# Fitting a nanobody to an ArsR family regulator

A binder at this site on the ArsR family transcriptional regulator of Thermosphaera aggregans faces mixed chemistry. Hydrophobic side chains share its helices with glutamates, lysine and arginines, and covering the former risks stripping water from the latter. All structures and binding changes here are computed rather than measured.

Target sequence: MTLDEKIEVVIELLTRVLMKLEKLETELDRAGGDPYVYQISLELATFLSKPIVETLEAARRVYSVIAGFSEIDSISKAIIYVLSACEPYSISEITRKVRELRGSSSRRIISDRLRGLEARGVVVNVGSPQRPRFTLKACGDGKYGREA

Starting nanobody, the first lead: EVQLVESGGGLVQPGGSLRLSCAASGRSLSLKAMAWFRQAPGQEREFVAGINWNGGNTLYADSVRGRFTNSRDNSKNTLYLQMNSLRAEDTAVYYCAAVLTLSPNIRVEPSEYNYWGQGTLVTVSS

Folding the sequences together gives this model.
Amino acid sequence: MTLDEKIEVVIELLTRVLMKLEKLETELDRAGGDPYVYQISLELATFLSKPIVETLEAARRVYSVIAGFSEIDSISKAIIYVLSACEPYSISEITRKVRELRGSSSRRIISDRLRGLEARGVVVNVGSPQRPRFTLKACGDGKYGREA
Amino acid sequence: EVQLVESGGGLVQPGGSLRLSCAASGRSLSLKAMAWFRQAPGQEREFVAGINWNGGNTLYADSVRGRFTNSRDNSKNTLYLQMNSLRAEDTAVYYCAAVLTLSPNIRVEPSEYNYWGQGTLVTVSS
């Protein structure tokens, strides 16, 4: 199985658990019982499942990007990790988040690496030229217009 | 348990715009993938646009690509369909649908959706 297929299996299993909890809550409520345990369980399972799925999706994106490099420097790798959540960030925000991840960073070096990654088609500026905001190009690779 | 109520339909001239809303109530709405389907008289329900549970992935039918925008506001539990450059063939009853799934993949078959609204009529006529 590919990494994509393994991730889909985990997501489908989590979905099945959530569906079963929702069904049990509904059936107990219709039977006049107290569905409270299942309501709490569904809320907690929801809360815990969202970051798991988001992490798996981010890992998929990092892998797909890193696989395209024969060799990648640690700062560029950290930038890819920061951008893997698909939230657009300014250069200052990326600099701060790389510092949190690696312990140090400089805006000048981050800006230089972002230009290199942009030239390679790894990141894209979704902001303005004056106020750039970057994401991974892979974040825009969803289907549009033809097939599911 | 989950209820969907569509609104915003009406009569509009070709080239015009409408914005449909689907207000959702119920449990675990933040885990629901949502979609718009439409049905013209004598036709089967047709996929129009879908969005995954967190809004990170969207899909559009070829017939609406570039004219319609699907979006969701999870704080209001509401799905929106912005319809621009409307055409006579867009005339249909529009349905909001939902299903619990964490998959990023957009489901295009009506049988894959568990919850449905009652529909809102859109008429495009000159």

Numbering is sequential along each chain, with no antibody scheme. Substitutions are always in the binder.

## 1. S30Y and L100S

Problem: In CDR1, S30 grazes target T46 and K50. In CDR3, L100 rests on target L18 and M19. Are S30Y and L100S bad news for predicted binding?

Solution: Yes, the design does worse, and the starting nanobody remains the lead. No reliable pose emerges. Serine may sacrifice hydrophobic contact, but tyrosine's bulk could also matter.

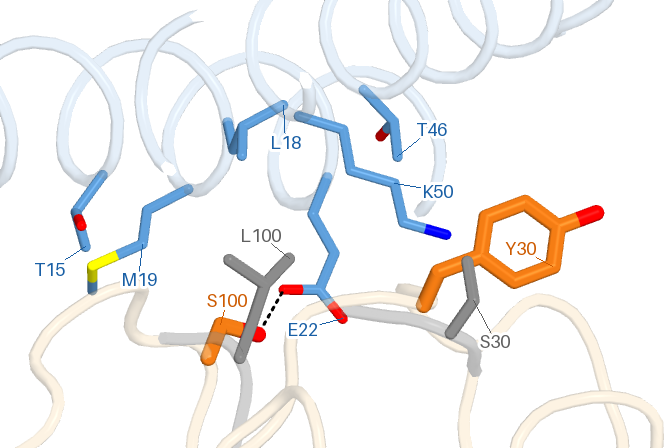
L100S and S30Y (old side chains gray, new orange) with target T15, L18, M19, E22, T46 and K50 in blue. These views use one predicted model apiece and draw its polar contacts as dashes; some don't hold up in repeat predictions, and the text doesn't count them.

## 2. W53Q and S103F

Problem: In CDR2, W53 lies against target K50 and V53, while S103 in CDR3 skims target E8 and I11. Do W53Q and S103F help or hurt?

Solution: They hurt predicted binding badly and are dropped. The binder's placement is uncertain, though losing tryptophan's broad ring is a plausible cause.

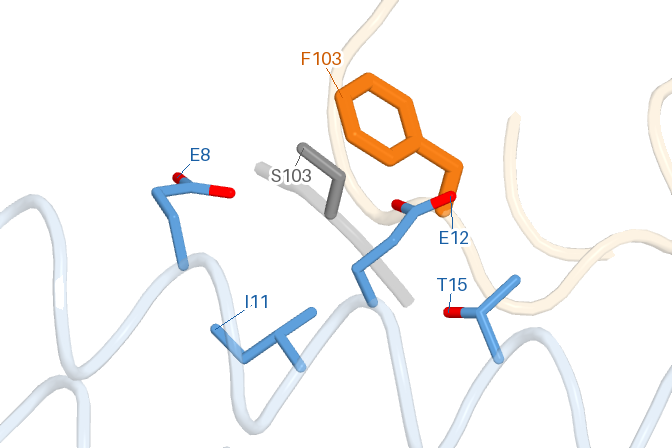
S103F, overlaid on the earlier pose, with target E8, I11, E12 and T15.

## 3. K32Y, G56L and Y115W

Problem: Target E22 forms a salt bridge with K32 in CDR1 and a hydrogen bond with Y115 in CDR3. G56 in CDR2 has no stable partner. Is it correct that the K32Y, G56L and Y115W design outperforms the current lead?

Solution: Correct; it is predicted to bind better and becomes the lead. Y32 and W115 both hydrogen-bond to and press against target E22. W115 also meets target T26, and L56 reaches target C86. Binder N54 gains a hydrogen bond to target E57 as binder P104 leaves it. Added packing may explain the gain, but no single substitution can be credited.

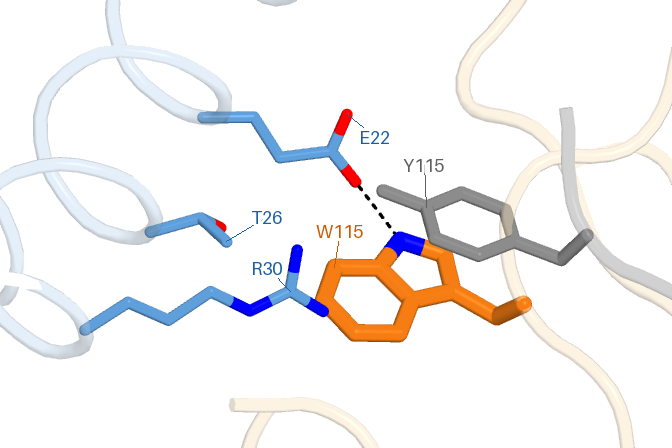
Y115W with target E22, T26 and R30.

## 4. Y32D and L56N

Problem: Binder Y32 hydrogen-bonds to target E22, and binder L56 touches target C86. Are Y32D and L56N bad news?

Solution: Yes, predicted binding is far worse, and no dependable pose appears. Aspartate may repel E22, and polar asparagine may suit C86 less than leucine does.

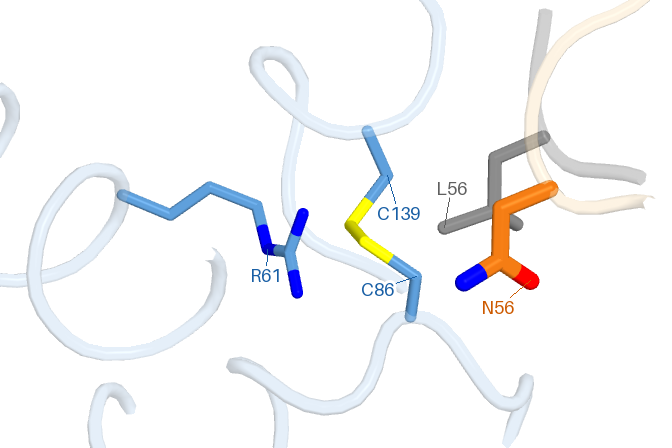
L56N with target R61, C86 and C139.

## 5. R27L and N57S

Problem: R27 in CDR1 forms salt bridges with target E22 and E25 and touches target L42. N57 in CDR2 rests on target Y144. Do R27L and N57S help or hurt?

Solution: They hurt predicted binding. L27 finds no lasting partner, and S57 only brushes Y144. Binder S30 gains a hydrogen bond to target K50, but binder E1, L31 and N54 lose contacts. Removing arginine's charge pairing probably contributes.

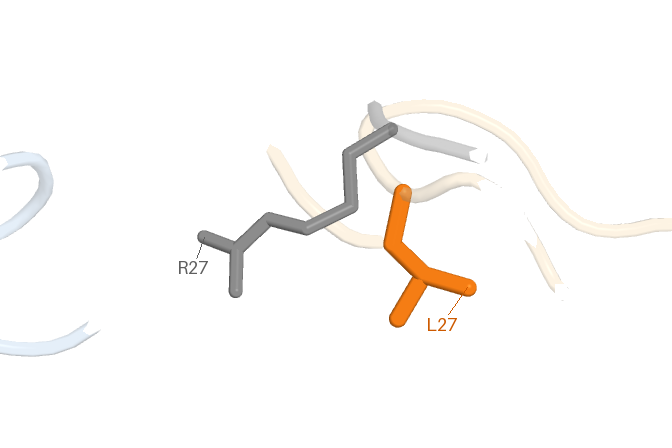
R27L, with the old binder overlaid on the new pose and no target residue near enough to draw.

## 6. R27G and L100F

Problem: Binder R27 pairs with target E22 and E25, while binder L100 meets target L18 and E22. Is it correct that R27G with L100F outperforms the current lead?

Solution: Incorrect; it is predicted to underperform greatly. Without a trustworthy pose, reasons are tentative: glycine cannot form the salt bridges, and phenylalanine may be too bulky.

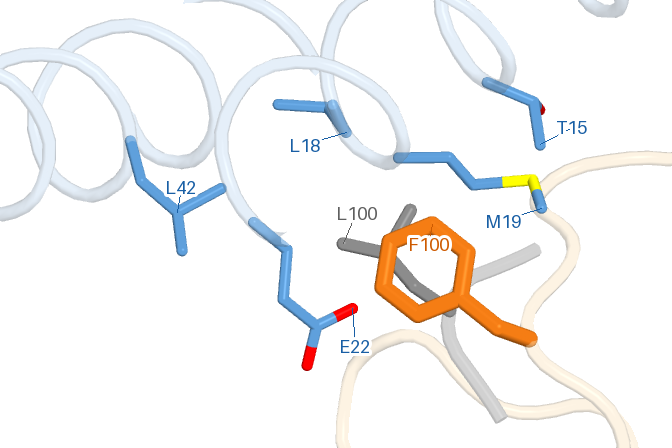
L100F with target T15, L18, M19, E22 and L42.

## 7. T101E

Problem: T101 in CDR3 lightly touches target T15. Is T101E bad news?

Solution: Yes, predicted binding worsens. E101 forms a salt bridge with target K50, but the pose shifts. Contacts appear with target E43, Y144 and R146, while binder L31 and Y32 lose their packing against target K50 and E22, respectively. The rearrangement apparently costs more than it returns.

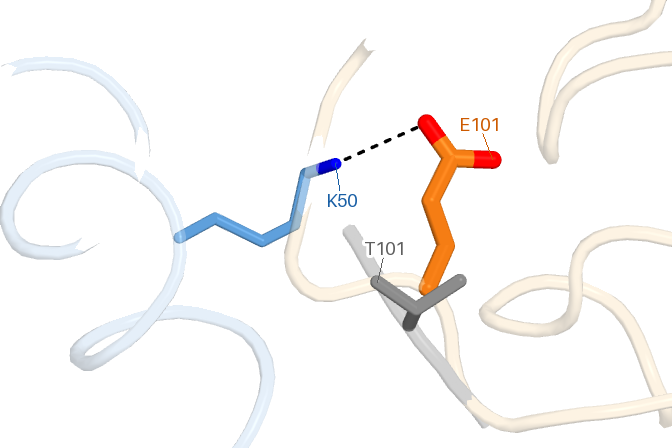
T101E with target K50, the old binder overlaid on the new pose.

## 8. W53T and T101P

Problem: Binder W53 covers target K50, V53 and E54, and binder T101 grazes target T15. Do W53T and T101P help or hurt?

Solution: They hurt predicted binding severely, leaving the pose unresolved. Threonine probably cannot replace the ring's surface, and proline may distort CDR3.

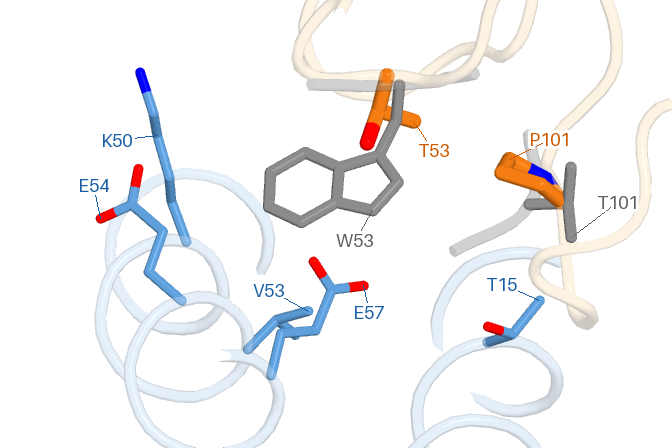
W53T and T101P, overlaid on the earlier pose, with target T15, K50, V53, E54 and E57.

## 9. Y32D, L100A and S103K

Problem: Binder Y32 and L100 contact target E22, L100 also meets target L18, and binder S103 skims target T15. Is it correct that combining Y32D, L100A and S103K outperforms the current lead?

Solution: Incorrect; predicted binding falls sharply, and no clear pose emerges. Repulsion from E22 and lost hydrophobic contact are likely contributors, though lysine's role is unknown.

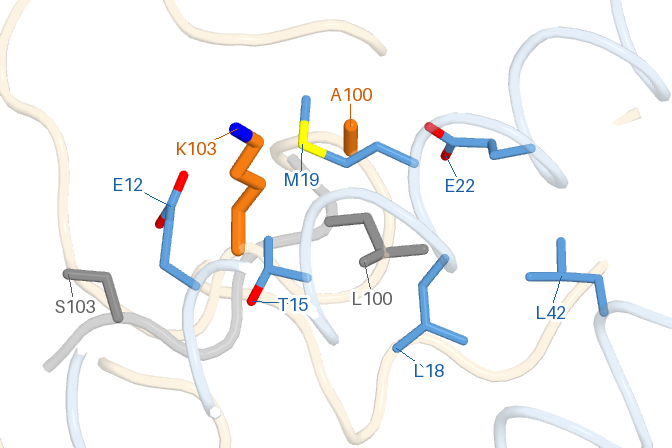
L100A and S103K, overlaid on the earlier pose, with target E12, T15, L18, M19 and E22.

## 10. S30D

Problem: Binder S30 makes only glancing contact with target T46. Is S30D bad news?

Solution: No, it is good news for predicted binding, and this design becomes the lead. D30 forms a salt bridge with target K50. Unlike T101E, it reaches this lysine without disturbing other contacts, which probably explains the difference.

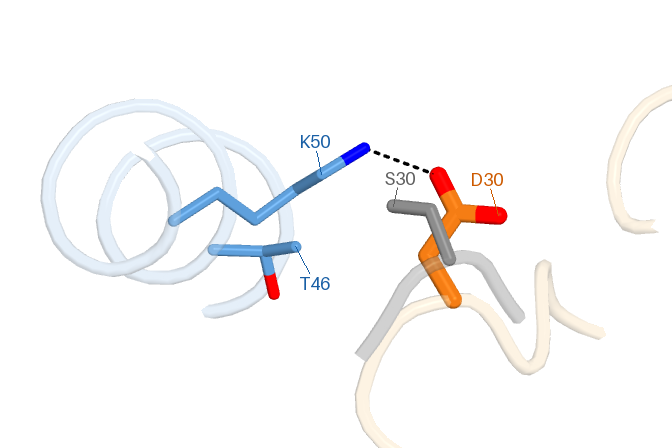
S30D with target T46 and K50.

## 11. D30S, L100P and W115Y

Problem: Binder D30 pairs with target K50, binder L100 covers target L18, M19 and E22, and binder W115 contacts target E22 and T26. Do D30S, L100P and W115Y help or hurt?

Solution: They hurt predicted binding greatly. S30 offers K50 only a hydrogen bond, P100 keeps only M19, and Y115 has no stable partner. Binder E1 also loses its salt bridge to target R30. These losses probably add up.

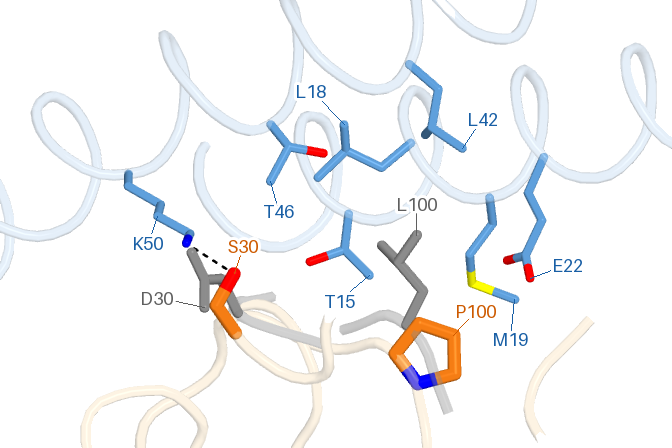
L100P and D30S with target L18, M19, E22, T46 and K50.

## 12. L31T and L100I

Problem: L31 in CDR1 sits against target L18, T46 and K50, and binder L100 against target L18, M19 and E22. Is it correct that L31T with L100I outperforms the current lead?

Solution: Correct; predicted binding is far better, and both are carried forward. Each position keeps its partners, and binder D30 adds packing against K50. Beta-branched side chains may fit more snugly, but the contacts hardly explain so large a gain, and neither substitution is tested alone.

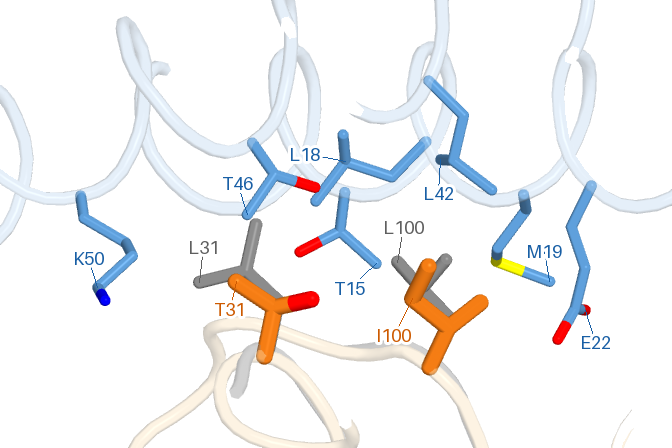
L100I and L31T with target L18, M19, E22, T46 and K50.

## 13. L59Y

Problem: L59 in CDR2 leans on target E147. Is L59Y bad news?

Solution: No, neither good nor bad. Predicted binding is about the same, so the current lead stays. Y59 meets target G145 instead, seemingly an even trade along the target's tail.

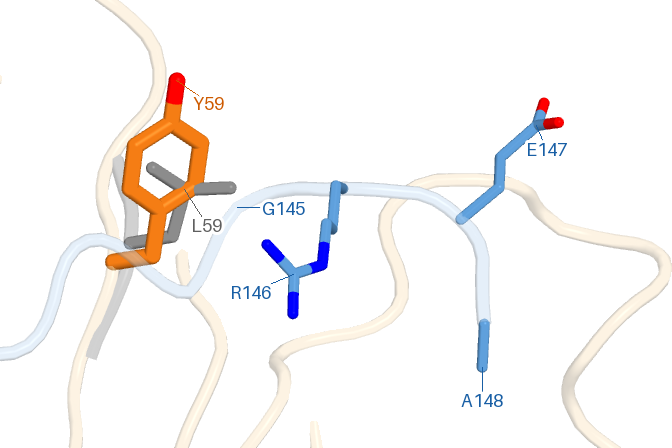
L59Y with target G145, R146, E147 and A148.

## 14. L102T

Problem: L102 in CDR3 touches target L18 and V53, and its backbone hydrogen-bonds to target T15. Does L102T help or hurt?

Solution: It hurts predicted binding. T102 keeps the backbone bond and V53 but loses L18. Binder T101 gains a hydrogen bond to T15, apparently too little to repay the lost hydrophobic contact.

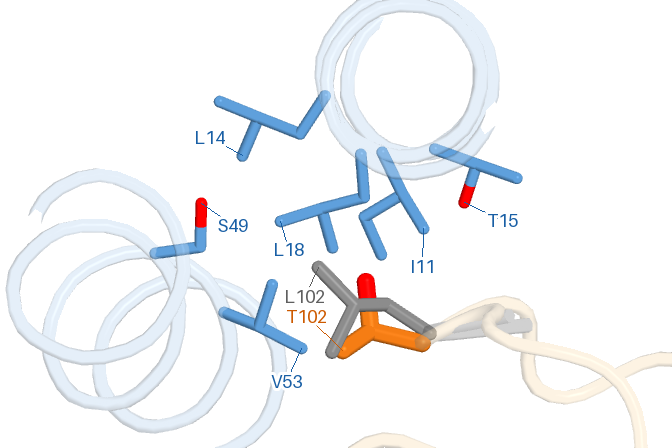
L102T with target I11, L14, T15, L18, S49 and V53.

## 15. T31F

Problem: Binder T31 nestles against target L18, T46 and K50. Is it correct that T31F outperforms the current lead?

Solution: Incorrect; it is predicted to bind far worse. F31 keeps T46 and K50 but loses L18, and binder D30 loses both its salt bridge and its packing with K50. The ring is probably too large here.

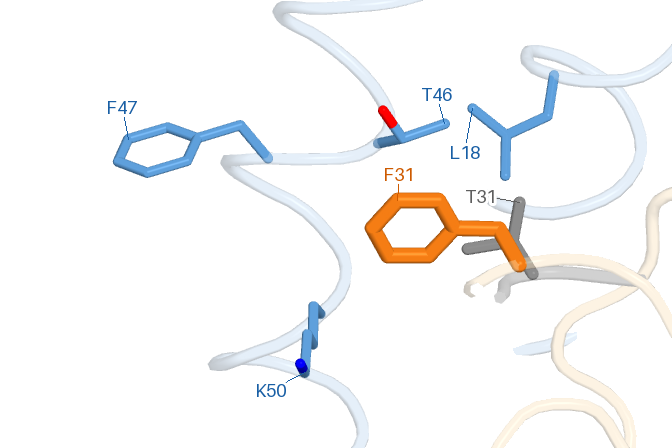
T31F with target L18, T46, F47 and K50.

## What this target wants

Design 12 is best overall. It carries S30D, L31T, K32Y, G56L, L100I and Y115W, has a confidently modelled interface, and is predicted to bind far better than the start.

Final sequence: EVQLVESGGGLVQPGGSLRLSCAASGRSLDTYAMAWFRQAPGQEREFVAGINWNGLNTLYADSVRGRFTNSRDNSKNTLYLQMNSLRAEDTAVYYCAAVITLSPNIRVEPSEYNWWGQGTLVTVSS

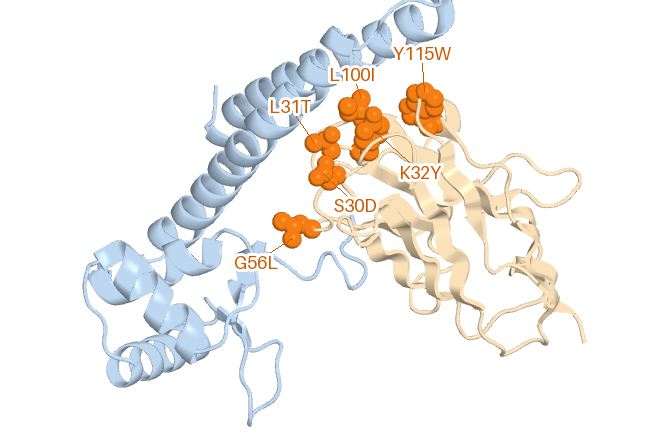
The final complex, with the target pale blue, the binder pale orange and side chains that differ from the start as orange spheres.

The predictions favor covering target L18 with compact T31 and aliphatic I100 and L102 from the binder. Nearby, they favor complementary charges: binder D30 for target K50, and binder R27 for target E22 and E25. Aromatic hydrogen-bond donors at binder positions 32 and 115 appear to suit E22, while binder W53 offers a broad ring to K50 and V53, and binder L56 a hydrophobic contact to C86. Among these positions, only 30, 31 and 102 are tested individually.

The predictions argue against bulk at binder position 31, a short polar side chain at 102, and salt bridges gained at the expense of existing packing. Less certainly, since the substitutions come in groups, they also disfavor an acid at 32, losing R27 or W53, and small, aromatic or proline residues at 100.